# Fitting a nanobody to NrdH-redoxin

The site on NrdH-redoxin from Bacillales posed a mixed chemical problem. Aromatic and aliphatic side chains lay among acidic groups and exposed backbone, so a binder had to cover greasy surface without stranding polar atoms.

Target sequence: MHKIILYTQPDCPPCEYSKLFLQEHGFDFEIKDIQKDPIAKKELIKKYQSFSTPTFIIDDSVIYGFDLEKITTALNIEV

Starting nanobody (VHH): QVQLVESGGGSVQAGGSLRLSCAASGRTSSIAIMAWFRQAPGKERENVAVIYLKYGFTYYAESVKGRFTISRDNAKNTVYLQMNSLKPEDTAVYYCAALARPEGSTSPRNLKLYWGQGTQVTVSS

In silico complex, binder last:
């Protein structure tokens, strides 16, 4: 099983698509909203060097945006 | 299980337009997402556009947002990439991809990413 963290913010259609993708395909994940949680925002920028949402943390992989190839690779989906 | 064939590539002057097509065949009802990728020489392959077929939701890379549009034709199991205001930096092999459930799978996590062979786009200055 993968450890998945999805960084999101309000008014972010790709963030909603990302949640839907994970939910529809049965993946468990944690959501961190960078507008409601300043600690999450600092973590995204400082730890993961990301300035955008969605950002996927899948195990040890950091994936910027909805990059289908990188997301499926990190989830061990056959490519 | 799923075969993808791209077409519509070619050479065009900067500022021009091209429309790429990707025809899906085989088990097309198992496809959840279709996407376009591109790979320029010496660069990593990058996701350019995505369409979530059930909902029609789209995603674009920042480098193409406002210039490229992904769309679909359900009657033909075909997706398109309309590329406007082309720049020399858009020169690449463009690949169609489809995320689908393999034959015999009942698990929602059992997915496979299928790839086309690619079509060359060349934009001259």
């Amino acid at each position: 099983m993968h450890k998945i963290i999805l960084y999101t913010q309000p008014d972010c259609p790709p963030c909603e698509y990302s949640k839907l993708f994970l939910q529809e395909h049965g993946f468990d994940f944690e959501i961190k909203d960078i507008q409601k949680d300043p600690i999450a925002k600092k973590e995204l920028i400082k730890k993961y060097q990301s300035f955008s949402t969605p950002t996927f943390i899948i195990d040890d992989s950091v994936i910027y945006g909805f990059d289908l190839e990188k997301i499926t690779t990190a989830l061990n989906i056959e490519v | 299980q799923v075969q993808l064939v791209e077409s519509g590539g070619g050479s065009v002057q900067a500022g021009g337009s091209l429309r790429l097509s990707c025809a899906a065949s085989g088990r097309t009802s198992s496809i959840a997402i279709m996407a376009w990728f591109r790979q320029a020489p010496g660069k990593e392959r990058e996701n350019v556009a995505v369409i979530y077929l059930k909902y029609g939701f789209t995603y674009y890379a920042e480098s193409v947002k406002g210039r490229f549009t992904i769309s679909r034709d359900n009657a033909k199991n075909t997706v398109y990439l309309q590329m406007n205001s082309l720049k020399p930096e858009d020169t690449a092999v463009y690949y169609c991809a489809a995320l689908a459930r393999p034959e015999g799978s009942t698990s929602p996590r059992n997915l496979k990413l299928y790839w086309g062979q690619g079509t060359q786009v060349t934009v001259s200055s």

Numbering runs sequentially along each chain, without an antibody scheme. Every structure and outcome here was computed, and no affinity was measured. Each step altered the current lead, initially the starting nanobody. Substituted residues belong to the binder, and their contact partners to the target.

## 1. Position 113

The first step put arginine in place of Leu113, a CDR3 residue that rested against target Leu68, Glu69 and Val79 and made a backbone hydrogen bond with Glu78. Binding-wise, the variant was predicted to be severely impaired. No reliable pose emerged. Despite the nearby glutamates, a long, charged side chain probably suited this partly greasy spot poorly.

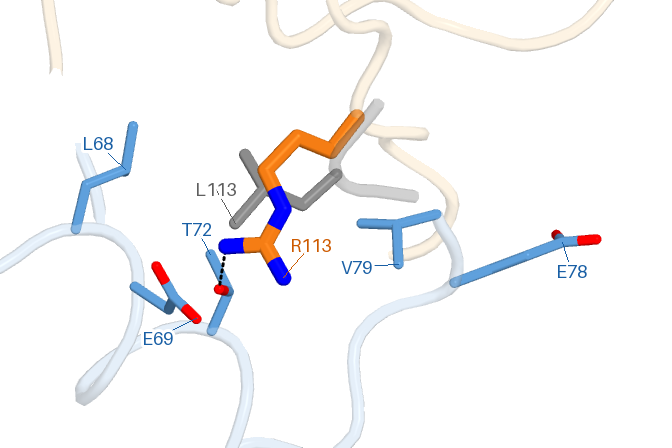
Arginine (orange) in place of Leu113 (gray), with target Leu68, Glu69, Glu78 and Val79 (blue). Dashes in these pictures mark polar contacts in a single prediction; only those that persist from model to model count as bonds in the text.

## 2. Positions 33, 52, 55 and 57

Histidine went in place of Ile33 in CDR1, with phenylalanine in place of Tyr52, threonine in place of Tyr55 and serine in place of Phe57 in CDR2. The originals covered target Tyr17, Leu20, Phe21, Glu24 and Leu68. The computed call was weaker binding than the current lead, with no dependable pose. Losing two rings may have uncovered the target helix, but no substitution was isolated.

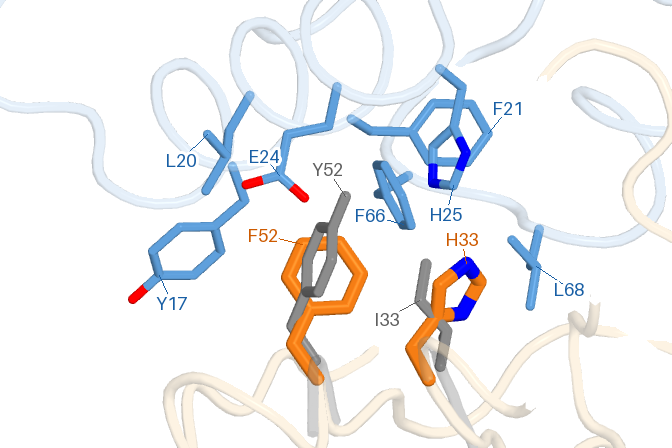
Phenylalanine 52 and histidine 33 overlaid on the earlier pose, near target Tyr17, Phe21 and Leu68.

## 3. The same positions with arginine

This step repeated histidine 33, threonine 55 and serine 57, but with arginine in place of Tyr52, which lay against target Phe21. Engineered into the current lead, the set was predicted to loosen binding greatly. The placement was again uncertain. Only position 52 differed from step 2, hinting that a ring suited this aromatic patch better than a charge.

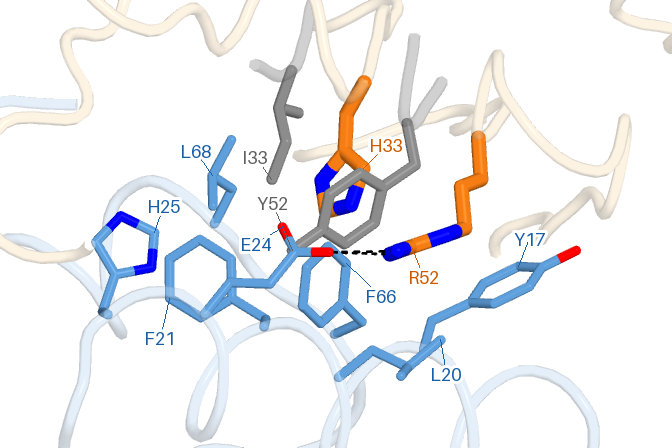
Histidine 33 and arginine 52 with target Tyr17, Phe21 and Phe66.

## 4. Positions 52, 55, 108 and 113

Tryptophan went in place of Tyr52, valine in place of Tyr55, asparagine in place of Pro108 and arginine in place of Leu113. The old residues' partners included target Phe21, Glu24, His25 and Val79, respectively. The modelled consequence for complex formation was a large loss, with no trustworthy pose. Arginine 113 had done similar damage alone, so the others could not be judged.

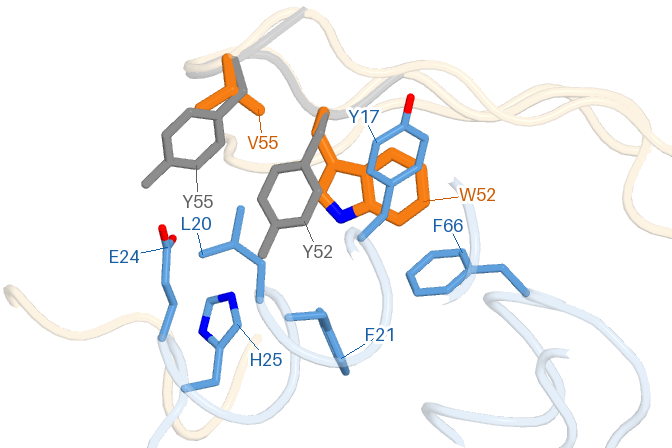
Tryptophan 52 and valine 55 overlaid on the earlier pose, near target Leu20, Phe21 and Glu24.

## 5. Positions 32, 52, 57 and 102

Leucine went in place of Ala32, phenylalanine in place of Tyr52, tyrosine in place of Phe57 and arginine in place of Pro102. Ala32 grazed target His25, Tyr52 met Phe21, Phe57 covered Tyr17 and Leu20, and Pro102 had no stable partner. Set against the current lead, the variant was a stronger predicted binder, and all four substitutions were carried forward.

Phe52 nestled among target Tyr17, Phe21 and Phe66, while Arg102 formed a salt bridge with Glu78. Tyr57 kept Tyr17, Leu32 still only grazed His25, and binder Arg109 lost some packing. Aromatic packing and charge pairing were both plausible contributors, but could not be separated.

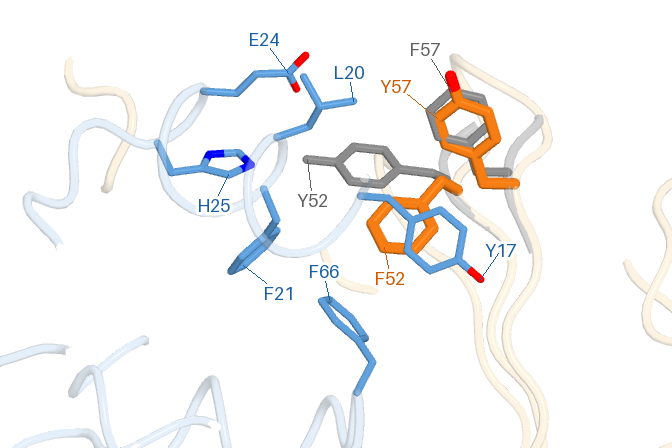
Phenylalanine 52 and tyrosine 57 with target Tyr17, Leu20, Phe21 and Phe66.

## 6. Position 55

Next came asparagine in place of Tyr55, which leaned on target Glu24 and hydrogen-bonded to it. Predicted binding was impaired. Asn55, probably too short, found no lasting partner, and a new salt bridge from binder Lys54 to Glu24 apparently did not compensate.

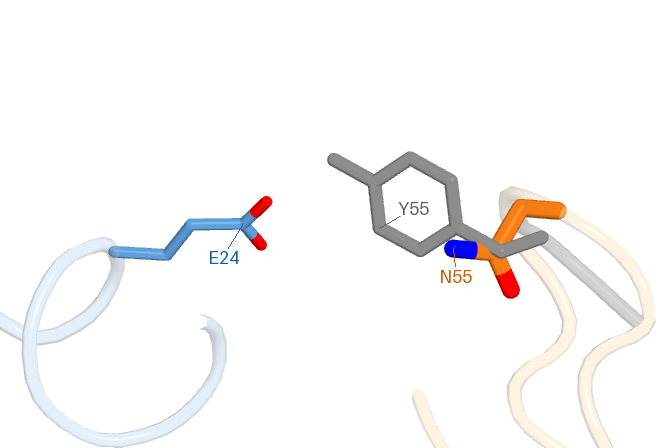
Asparagine in place of Tyr55, with target Glu24.

## 7. Positions 33, 57, 59 and 111

Serine went in place of Ile33, phenylalanine in place of both Tyr57 and Tyr59, and histidine in place of Leu111. Ile33 touched target Phe21 and Leu68, the tyrosines spanned Pro14, Tyr17, Gly65 and Phe66, and Leu111 met His25 and Ile77. The computed call was much weaker binding, without a settled pose. Making two greasy contacts polar was one possible cause.

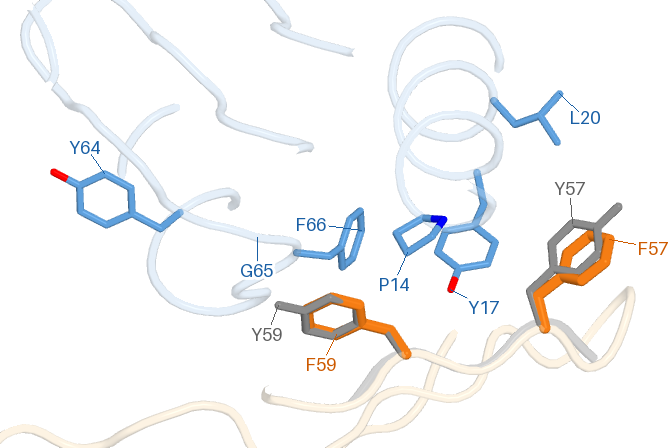
Phenylalanines 57 and 59 overlaid on the earlier pose, near target Pro14, Tyr17 and Phe66.

## 8. Positions 33, 55, 57 and 112

This step put leucine in place of Ile33, serine in place of Tyr55, proline in place of Tyr57 and arginine in place of Lys112. The originals touched target Phe21 and Leu68, Glu24, Tyr17 and Glu78, respectively. Together, the substitutions were expected to loosen binding sharply. No credible pose resulted, perhaps because two rings were gone and proline constrained CDR2.

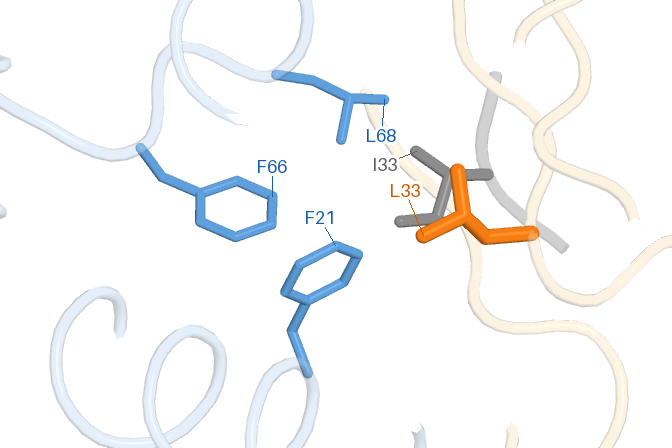
Leucine in place of Ile33, with target Phe21, Phe66 and Leu68.

## 9. Positions 33, 53, 55 and 57

Histidine went in place of Ile33, valine in place of Leu53, threonine in place of Tyr55 and arginine in place of Tyr57. Leu53 had no regular partner, while the others covered target Phe21, Leu68, Glu24 and Tyr17. The predicted consequence for the complex was a loss.

The pose shifted. His33 hydrogen-bonded to target Tyr17 and Glu24, Arg57 bonded to the Val79 backbone, Thr55 brushed Val79, and Val53 stayed free. Binder framework residues Phe37 and Arg45 lost their hold on target Glu69, suggesting that the new bonds came at the cost of established contacts.

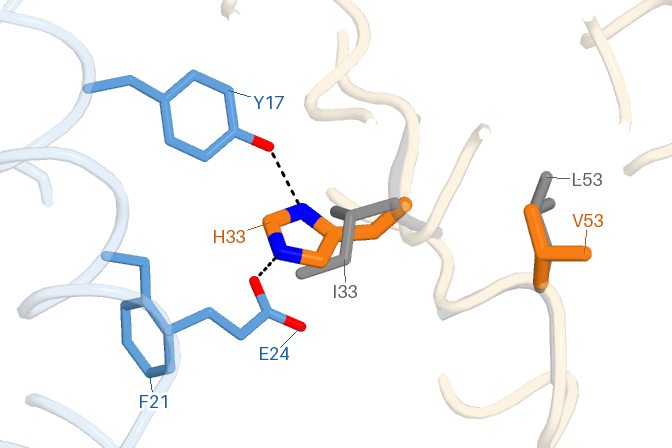
Histidine 33 and valine 53 with target Tyr17, Phe21 and Glu24, the old binder overlaid on the new pose.

## 10. Position 55 with isoleucine

Here isoleucine went in place of Tyr55, the hydrogen-bond partner of target Glu24. Set against the current lead, this was a weaker binder in the model. Ile55 only skimmed target Leu20, and binder Lys54 again paired with Glu24. Together with step 6, this suggested that tyrosine's combination of reach and a polar tip mattered.

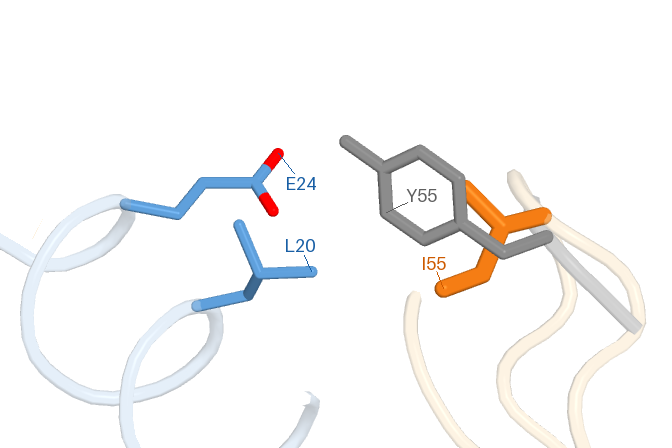
Isoleucine in place of Tyr55, with target Leu20 and Glu24.

## 11. Positions 55, 59, 109 and 113

Tryptophan went in place of Tyr55, histidine in place of Tyr59, asparagine in place of Arg109 and serine in place of Leu113. The tyrosines' partners included target Glu24 and Phe66, Arg109 held the Gly26 backbone and Phe27, and Leu113 met Leu68, Glu69 and Val79. Predicted binding was heavily impaired. With no reliable pose and changes across the interface, the cause remained open.

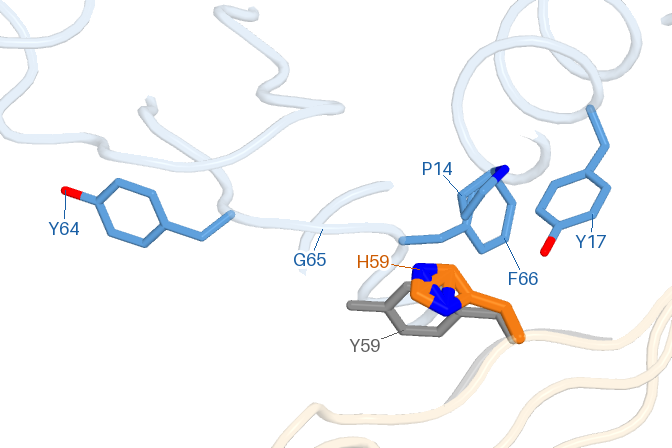
Histidine 59 overlaid on the earlier pose, near target Pro14, Tyr17 and Phe66.

## 12. Position 59

Lysine went in place of Tyr59, whose ring lay across target Pro14, Tyr17, Gly65 and Phe66. The computed call was weakened binding. Lys59 touched Phe66 and hydrogen-bonded to its backbone but gave up the rest. Binder Asn47 also lost target Asp67 and Leu68, and binder Val50 lost Phe66, despite gains around target Leu20, Glu24 and His25. The broad ring probably helped seat its neighbours.

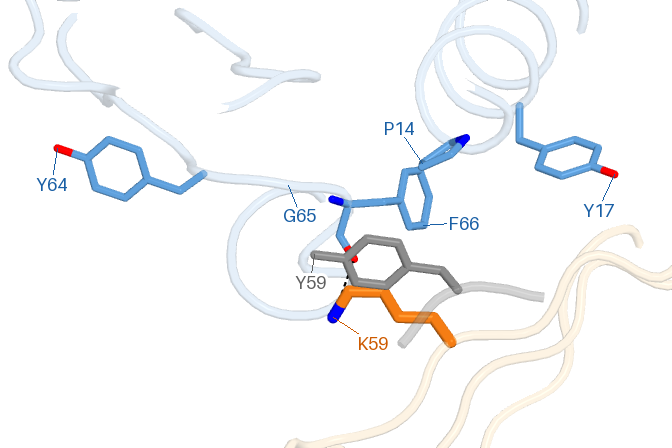
Lysine in place of Tyr59, with target Pro14, Tyr17, Gly65 and Phe66.

## 13. Position 33

This step put tyrosine in place of Ile33, which sat against target Phe21 and Leu68. Engineered into the current lead, it was predicted to tighten binding greatly, and it was carried forward.

Tyr33 kept Phe21, traded Leu68 for His25 and hydrogen-bonded to that histidine. Binder Tyr55 regained target Leu20, while binder Leu113 lost Leu68. A ring with a hydroxyl seemed well matched to a phenylalanine beside a histidine, offering both packing and a polar partner.

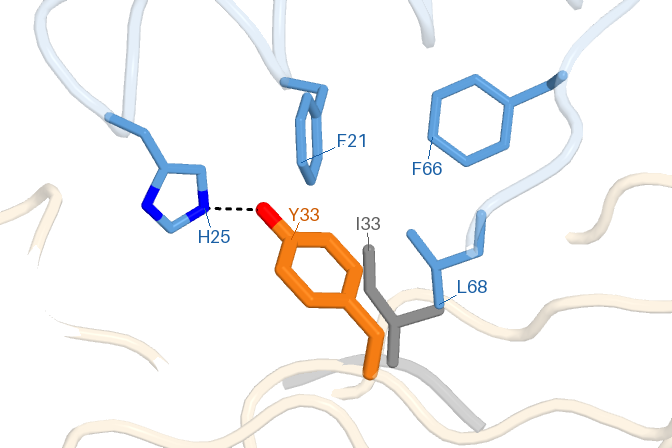
Tyrosine in place of Ile33, with target Phe21, His25 and Leu68.

## 14. Positions 32, 57, 102 and 113

Phenylalanine went in place of Leu32, leucine in place of Tyr57, proline in place of Arg102 and tyrosine in place of Leu113. Leu32 grazed target His25, Tyr57 covered Tyr17 and Leu20, Arg102 paired with Glu78, and Leu113 met Glu69 and Val79. The modelled consequence was a large loss, with no dependable pose. Removing the salt bridge or crowding position 113 could have contributed.

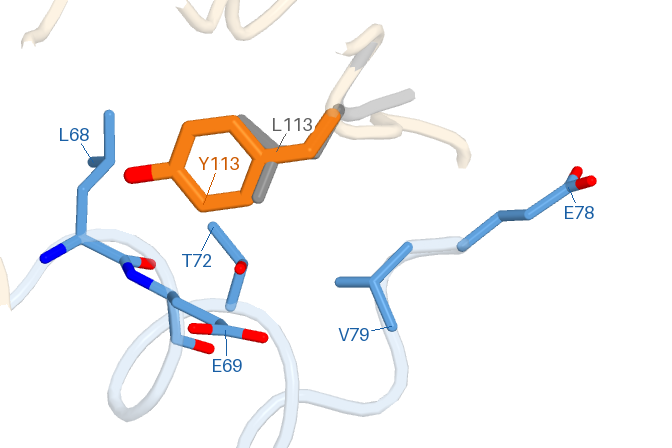
Tyrosine 113 overlaid on the earlier pose, near target Glu69, Glu78 and Val79.

## 15. Positions 35, 50, 99 and 113

Arginine went in place of Ala35, tyrosine in place of Val50, lysine in place of Leu99 and asparagine in place of Leu113. The first three clustered around target Leu68, with Val50 also on Phe66 and Leu99 on Phe21 and Thr72, while Leu113 met Glu69 and Val79. Set against the current lead, this was a far weaker predicted binder. Its placement was unresolved, plausibly because charge and bulk had entered the greasy centre.

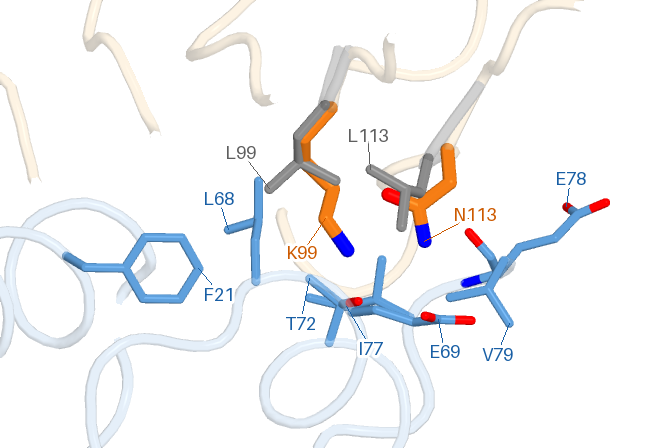
Lysine 99 and asparagine 113 overlaid on the earlier pose, near target Phe21, Leu68 and Val79.

## 16. Position 113 with alanine

Alanine went in place of Leu113, which touched target Glu69 and Val79 and bonded backbone to backbone with Glu78. Binding was predicted to be impaired. Ala113 retained only Val79. Binder Phe37 and Leu99 lost target Leu68 and Phe21, respectively, although binder Tyr33 gained Leu68. Leucine's bulk probably held the backbone in position for its hydrogen bond.

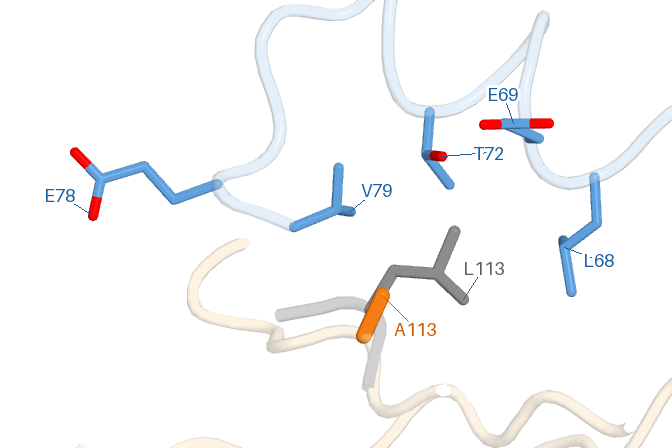
Alanine in place of Leu113, with target Glu69, Glu78 and Val79.

## 17. Position 32

Phenylalanine went in place of Leu32, which only grazed target His25. The computed call was weaker binding than the current lead. Phe32 actually made fuller contact with His25, so the contacts did not explain the result.

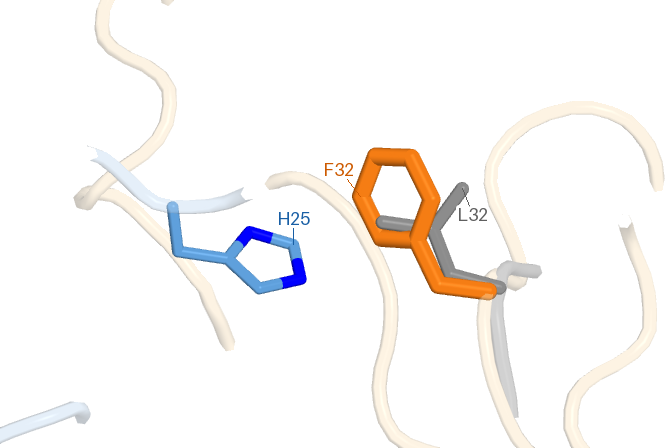
Phenylalanine in place of Leu32, with target His25.

## What this target wants

The best design came from step 13. It carried Leu32, Tyr33, Phe52, Tyr57 and Arg102, had a confidently modelled interface, and was predicted to bind far better than the start.

Final sequence: QVQLVESGGGSVQAGGSLRLSCAASGRTSSILYMAWFRQAPGKERENVAVIFLKYGYTYYAESVKGRFTISRDNAKNTVYLQMNSLKPEDTAVYYCAALARREGSTSPRNLKLYWGQGTQVTVSS

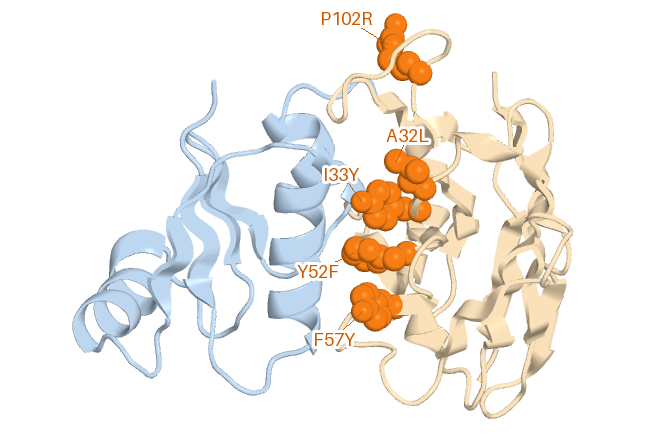
The final complex, target pale blue and binder pale orange, with side chains differing from the start as orange spheres.

The predictions favored aromatic cover for the target's helical face. Single substitutions supported tyrosine at binder position 33 for target Phe21 and His25, at 55 for Leu20 and Glu24, and at 59 for Pro14 and Phe66. They also supported leucine at 113, beside target Glu69 and Val79.

Less directly, the models favored rings at binder positions 52 and 57 against target Tyr17, and aliphatic residues at 50 and 99 around Leu68. Charges paired at the rim: binder Arg102 and Lys112 with target Glu78, framework Arg45 with Glu69, and framework Glu44 with Lys70.

The predictions argued against shortening Tyr55, putting lysine at 59, shrinking or charging Leu113, and enlarging Leu32 to phenylalanine. Every step that removed several CDR2 rings together was also predicted to weaken binding.